The binder covers a largely helical surface of a bacterial DUF4248 domain-containing protein, where leucines, prolines and aromatic rings lie among charged side chains and accessible backbone groups. The binder is an antibody Fv, numbered sequentially along each chain rather than by an antibody scheme. All structures and outcomes here are computed by a model, and none is measured in a laboratory.

Target sequence: MKDEDKLKIEKKHAGGIYLSDLAQQYFPNSTSRSAVNQLHRWFLLNPQLTRRLQELYYRPRQRALTPLQYEAVIEFLGEPGC

Starting design: VH: QVQLQESGPGLVKPSETLSLTCTVSGFSDDDYADHWVRQAPGKGLEWLGVIPSEDITFYNTPFTSRLTISVDTSKNQFSLKLSSVTAADTAVYYCARQYGMAFEHWGQGTLVTVSS VL: EIVLTQSPDFQSVTPKEKVTITCRASQSVTNQLHWYQQKPDQSPKLLIKHTSTLESGIPSRFSGSGSGTDFTLTINSLEAEDAATYYCQQTYDDPFTFGQGTKLEIK

Binder residues are always marked heavy or light, and unmarked residues belong to the target. Initially, the heavy chain lies across R41, L44, L45, P47 and Q48, with its CDR-H3 loop reaching E75, F76 and L77. The light chain meets F27, R41, W42 and the stretch from L77 to E79. Each step mutates the reference, meaning the best design so far, and is compared with it.

Step 1 makes heavy A33S in CDR-H1, where the alanine rests against P47. The mutation is predicted to improve binding and enters the reference. The serine hydrogen-bonds to the L45 backbone, which probably outweighs the hydrogen bonds lost elsewhere, to N46, L77 and W42.

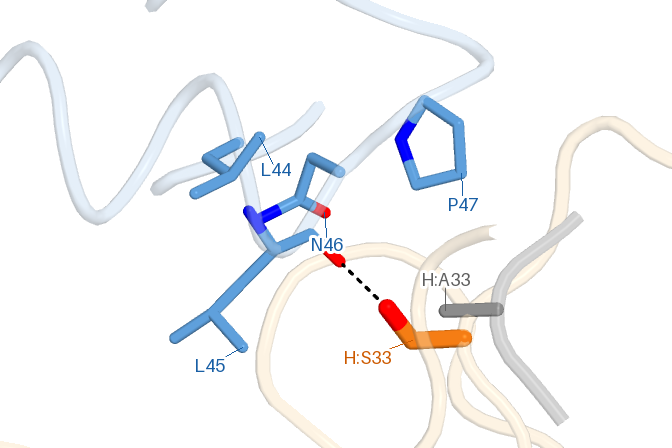
Heavy A33S, with the old side chain gray, the new one orange, and target L44, L45, N46 and P47 blue. Only one of the repeated predictions is pictured each time, with dashes for its possible hydrogen bonds; the text counts only contacts that most of the models share.

Step 2, heavy D29A, removes a CDR-H1 charge that has no stable partner on the target. Expected affinity is about the same, and the reference stands. The alanine also makes no lasting contact, which suggests that the position contributes little in this design.

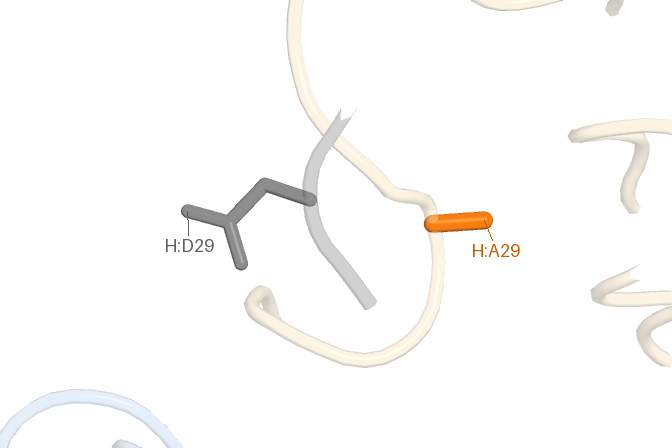
Heavy D29A, with the old binder overlaid on the new pose and no target residue near enough to draw.

In step 3, heavy S33N replaces the serine bonded to the L45 backbone. By the model, this variant is far less likely to bind, and it is dropped. Asparagine keeps the bond and adds contact with P47, but heavy P52 loses its contact with L45. The larger side chain may crowd its neighbours.

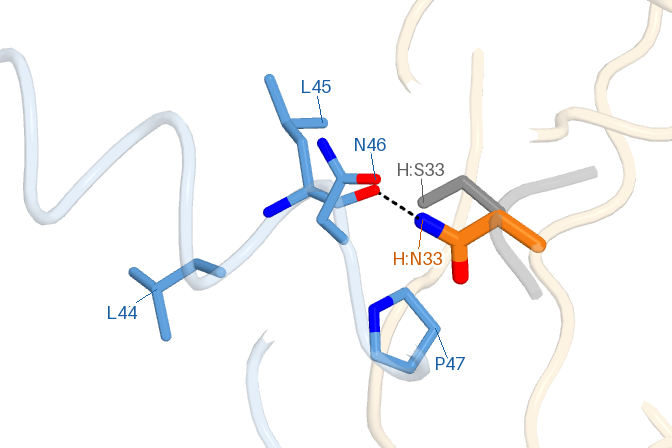
Heavy S33N beside target L44, L45, N46 and P47.

Step 4 combines heavy Y32L with light F96L. The CDR-H1 tyrosine lies against Q48 and hydrogen-bonds to it, while the CDR-L3 phenylalanine only grazes L45. The pair is inferior by the score and is not kept. Heavy L32 merely brushes P47, and light L96 has no stable contact. Losing the hold on Q48 is a plausible cause, although the effects of the two mutations cannot be separated.

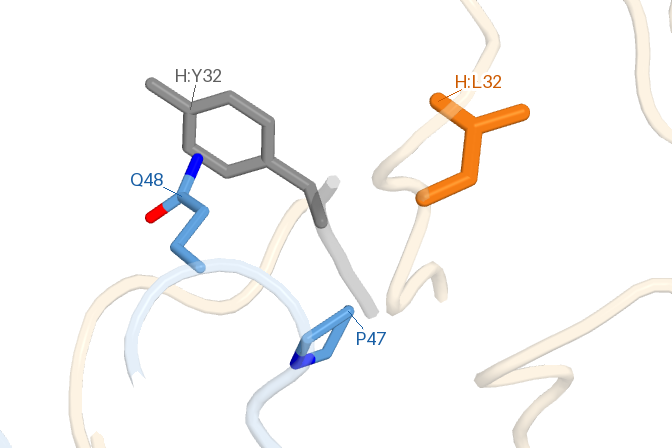
Heavy Y32L with target P47 and Q48.

Step 5 introduces light T30H in CDR-L1, where threonine skims Y26, P28 and G81. The mutation is expected to reduce affinity and is discarded. Histidine lies against Y26 and P80 and hydrogen-bonds to the backbones of Q25 and P80, while light Y92 gains bonds to Y26 and W42. These gains do not explain the result, though burying a bulky polar ring may carry a cost.

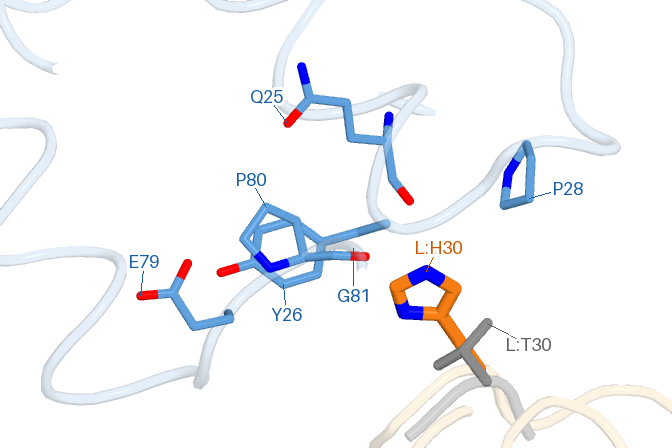
Light T30H among target Q25, Y26, P28, E79, P80 and G81.

Step 6, heavy S33L, exchanges the hydroxyl bonded to the L45 backbone for a branched hydrocarbon. It is predicted to impair binding severely, so serine stays. Leucine contacts L45 and P47, but the hydrogen bond is gone and the pose shifts, separating heavy P52 from L45 and loosening the packing around Q48. Since both leucine and asparagine fare poorly, this position appears to have room only for a small residue.

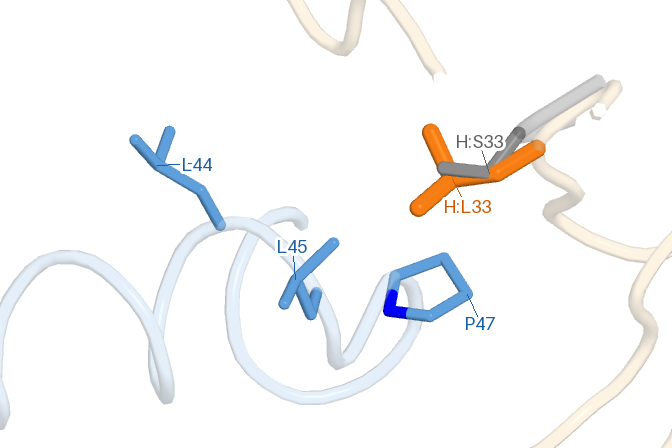
Heavy S33L near target L44, L45 and P47, with the old binder overlaid on the new pose.

Step 7 makes heavy M101Y in CDR-H3. The methionine nestles against W42 and L77, and its backbone hydrogen-bonds to that of F76. The variant is far inferior by the score and is set aside. The model cannot place it reliably, so its contacts are unknown. A rigid ring may not fit where a flexible methionine does.

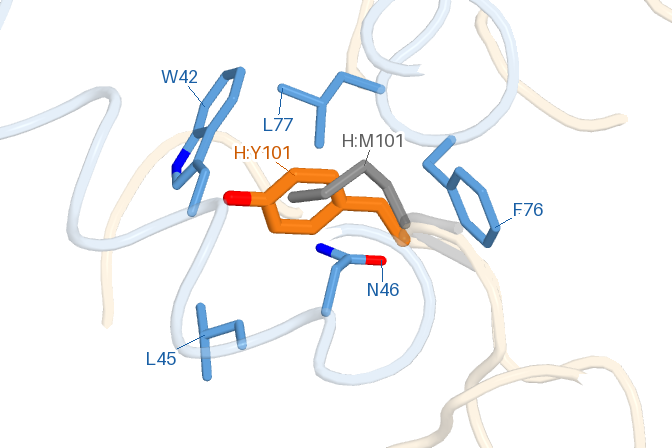
Heavy M101Y overlaid on the earlier pose, with target W42, L45, N46, F76 and L77.

In step 8, light T30V replaces the threonine that lightly touches Y26, P28 and G81. This design is more likely to bind, by the model, and becomes the reference. Valine settles against Y26, P28 and P80, while light N31, light H50 and light Y92 gain hydrogen bonds to the backbones of L77, F76 and Y26, respectively. Valine has threonine's shape with a methyl in place of the hydroxyl. Taken with the histidine result, this suggests that the tyrosine and proline rings prefer a compact nonpolar partner.

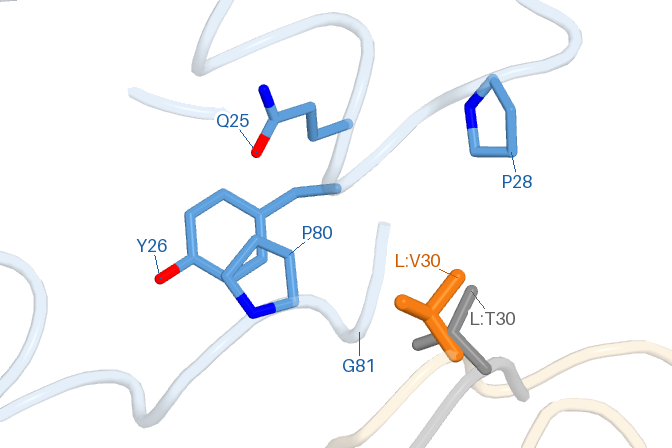
Light T30V among target Q25, Y26, P28, P80 and G81.

Step 9 is light Y92E in CDR-L3. The tyrosine rests on F27 and W42, hydrogen-bonds to the Y26 backbone, and bonds to W42 through its own backbone. The mutation is predicted to impair binding and is not retained. Of these contacts, glutamate keeps only F27. Heavy Q98 also loses L45 and heavy Y99 loses Q48 and E75, although heavy D31 gains a bond to Q48. A carboxylate is probably a poor substitute for a ring on this aromatic patch.

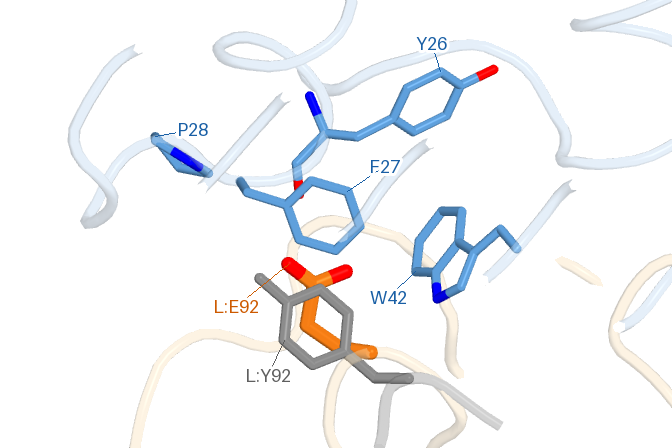
Light Y92E with target Y26, F27, P28 and W42.

Step 10 pairs light H50T with light Y92F. The CDR-L2 histidine bonds to the F76 backbone and lies over L77 and G78, while the tyrosine engages Y26, F27 and W42. Together the mutations are expected to reduce affinity sharply, and neither is kept. No reliable bound arrangement emerges. Both remove groups that bond to the target backbone, but either or both could be responsible.

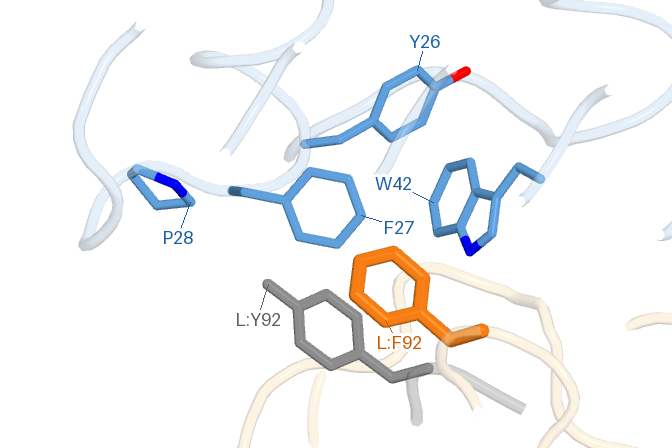
Light Y92F with target Y26, F27, P28 and W42.

Step 11, light T51V, alters a CDR-L2 residue with no persistent target contact. The variant is about level by the score, leaving the reference unchanged. Valine likewise stays clear of the target, and a new bond from light H50 to the L77 backbone brings no evident benefit.

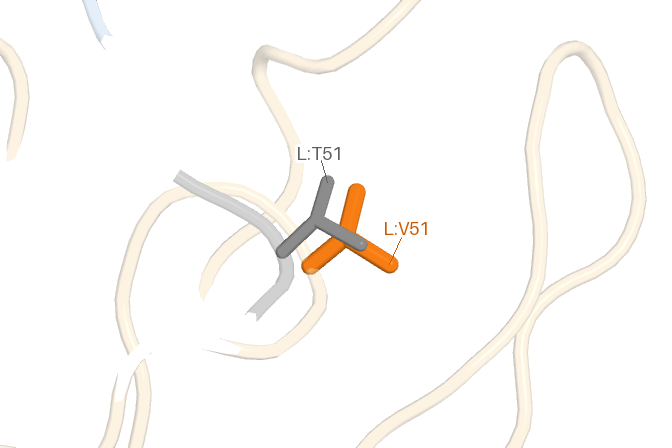
Light T51V, with no target residue near enough to draw.

Step 12 makes heavy D30T in CDR-H1, where aspartate forms a salt bridge with R51. Predicted binding hardly changes, and the aspartate stays. Threonine finds no stable partner, and the backbone bond between heavy M101 and F76 also disappears. The salt bridge may be worth little because water competes for such charges at an interface rim.

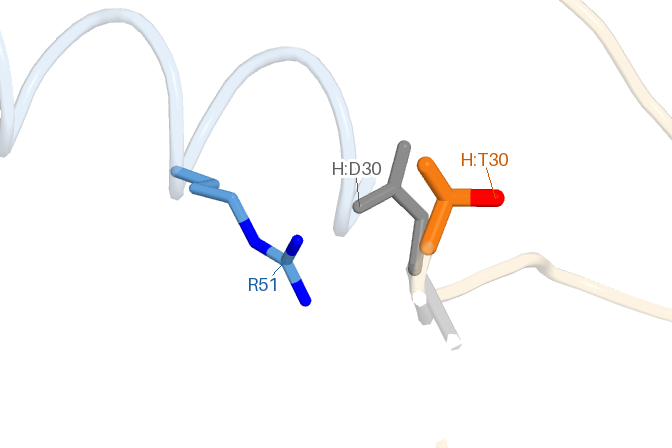
Heavy D30T with target R51.

In step 13, heavy Y99W enlarges a CDR-H3 ring that touches Q48 and F76 and hydrogen-bonds to E75. By the model, the variant is about as likely to bind as the reference, which stands. Tryptophan lies against E75 and F76, while heavy F58 loses R41 and heavy M101 loses its bond to F76. Either aromatic residue appears to serve here.

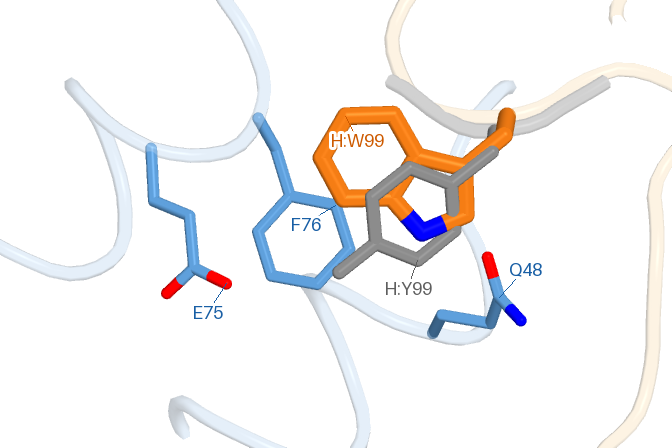
Heavy Y99W with target Q48, E75 and F76.

Step 14 combines heavy P52I in CDR-H2 with heavy G100S in CDR-H3. The proline sits against L45, and the glycine only brushes N46 and F76. The pair is expected to enhance affinity, and both mutations join the reference. Isoleucine spans L45 and P47, and serine meets F76. Heavy Q98 and the heavy M101 backbone gain bonds to N46, and heavy D31 reaches R51. In exchange, heavy Y32 no longer rests on Q48, and the bonds from heavy Y99 to E75 and heavy M101 to F76 are lost. Fuller coverage around L45, N46 and P47 may explain the gain, but neither mutation can be credited alone.

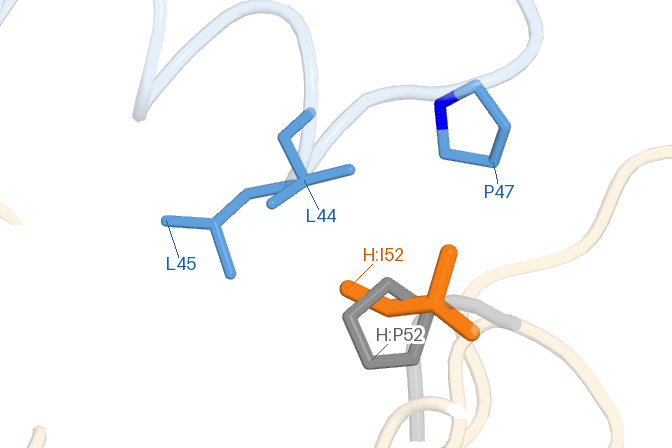
Heavy P52I beside target L44, L45 and P47.

Step 15, heavy F58E, replaces a CDR-H2 ring that leans on R41 and L45. Expected affinity is essentially unchanged, so phenylalanine remains. Glutamate makes no lasting contact, even with the oppositely charged R41, which suggests that the ring's contacts are dispensable.

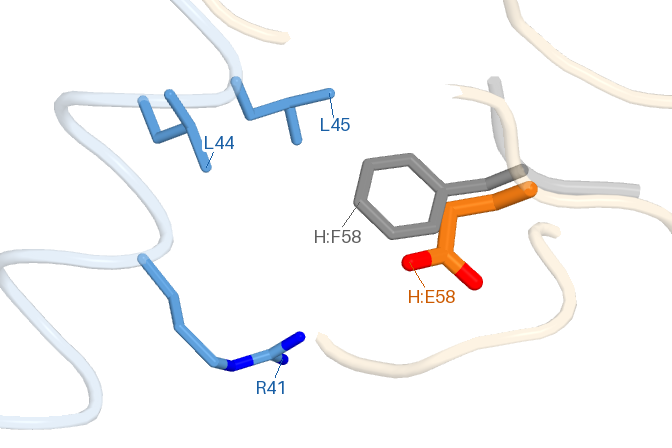
Heavy F58E with target R41, L44 and L45.

The best design overall carries heavy A33S, heavy P52I, heavy G100S and light T30V. By the model, it is far more likely to bind than the starting design, and its interface is predicted with confidence.

Final design: VH: QVQLQESGPGLVKPSETLSLTCTVSGFSDDDYSDHWVRQAPGKGLEWLGVIISEDITFYNTPFTSRLTISVDTSKNQFSLKLSSVTAADTAVYYCARQYSMAFEHWGQGTLVTVSS VL: EIVLTQSPDFQSVTPKEKVTITCRASQSVVNQLHWYQQKPDQSPKLLIKHTSTLESGIPSRFSGSGSGTDFTLTINSLEAEDAATYYCQQTYDDPFTFGQGTKLEIK

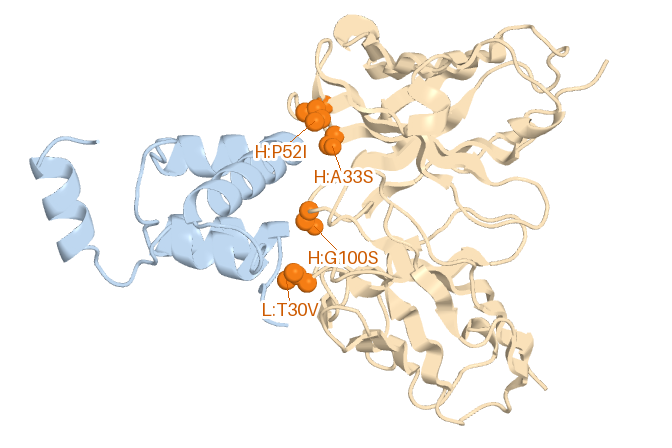
The final complex, with the target pale blue, the binder pale orange, and side chains that differ from the start as orange spheres.

Against this target, the predictions favor closely fitting nonpolar contacts combined with hydrogen bonds to the target backbone. Around L45 and P47, they favor a small hydrogen-bonding serine at heavy 33, along with isoleucine at heavy 52 and serine at heavy 100, which are supported only as a pair. Along Y26, F27, W42, L77 and P80, they favor a compact nonpolar residue at light 30, tyrosine at light 92 and flexible methionine at heavy 101. Heavy Q98, light N31, light Q32 and light H50 supply further bonds to the backbone, though none is tested alone. The substitutions tried at heavy 29, 30, 58 and 99 and at light 51 make little difference. The predictions disfavor larger residues at heavy 33, histidine at light 30, tyrosine at heavy 101 and glutamate at light 92, as well as heavy Y32L with light F96L and light H50T with light Y92F.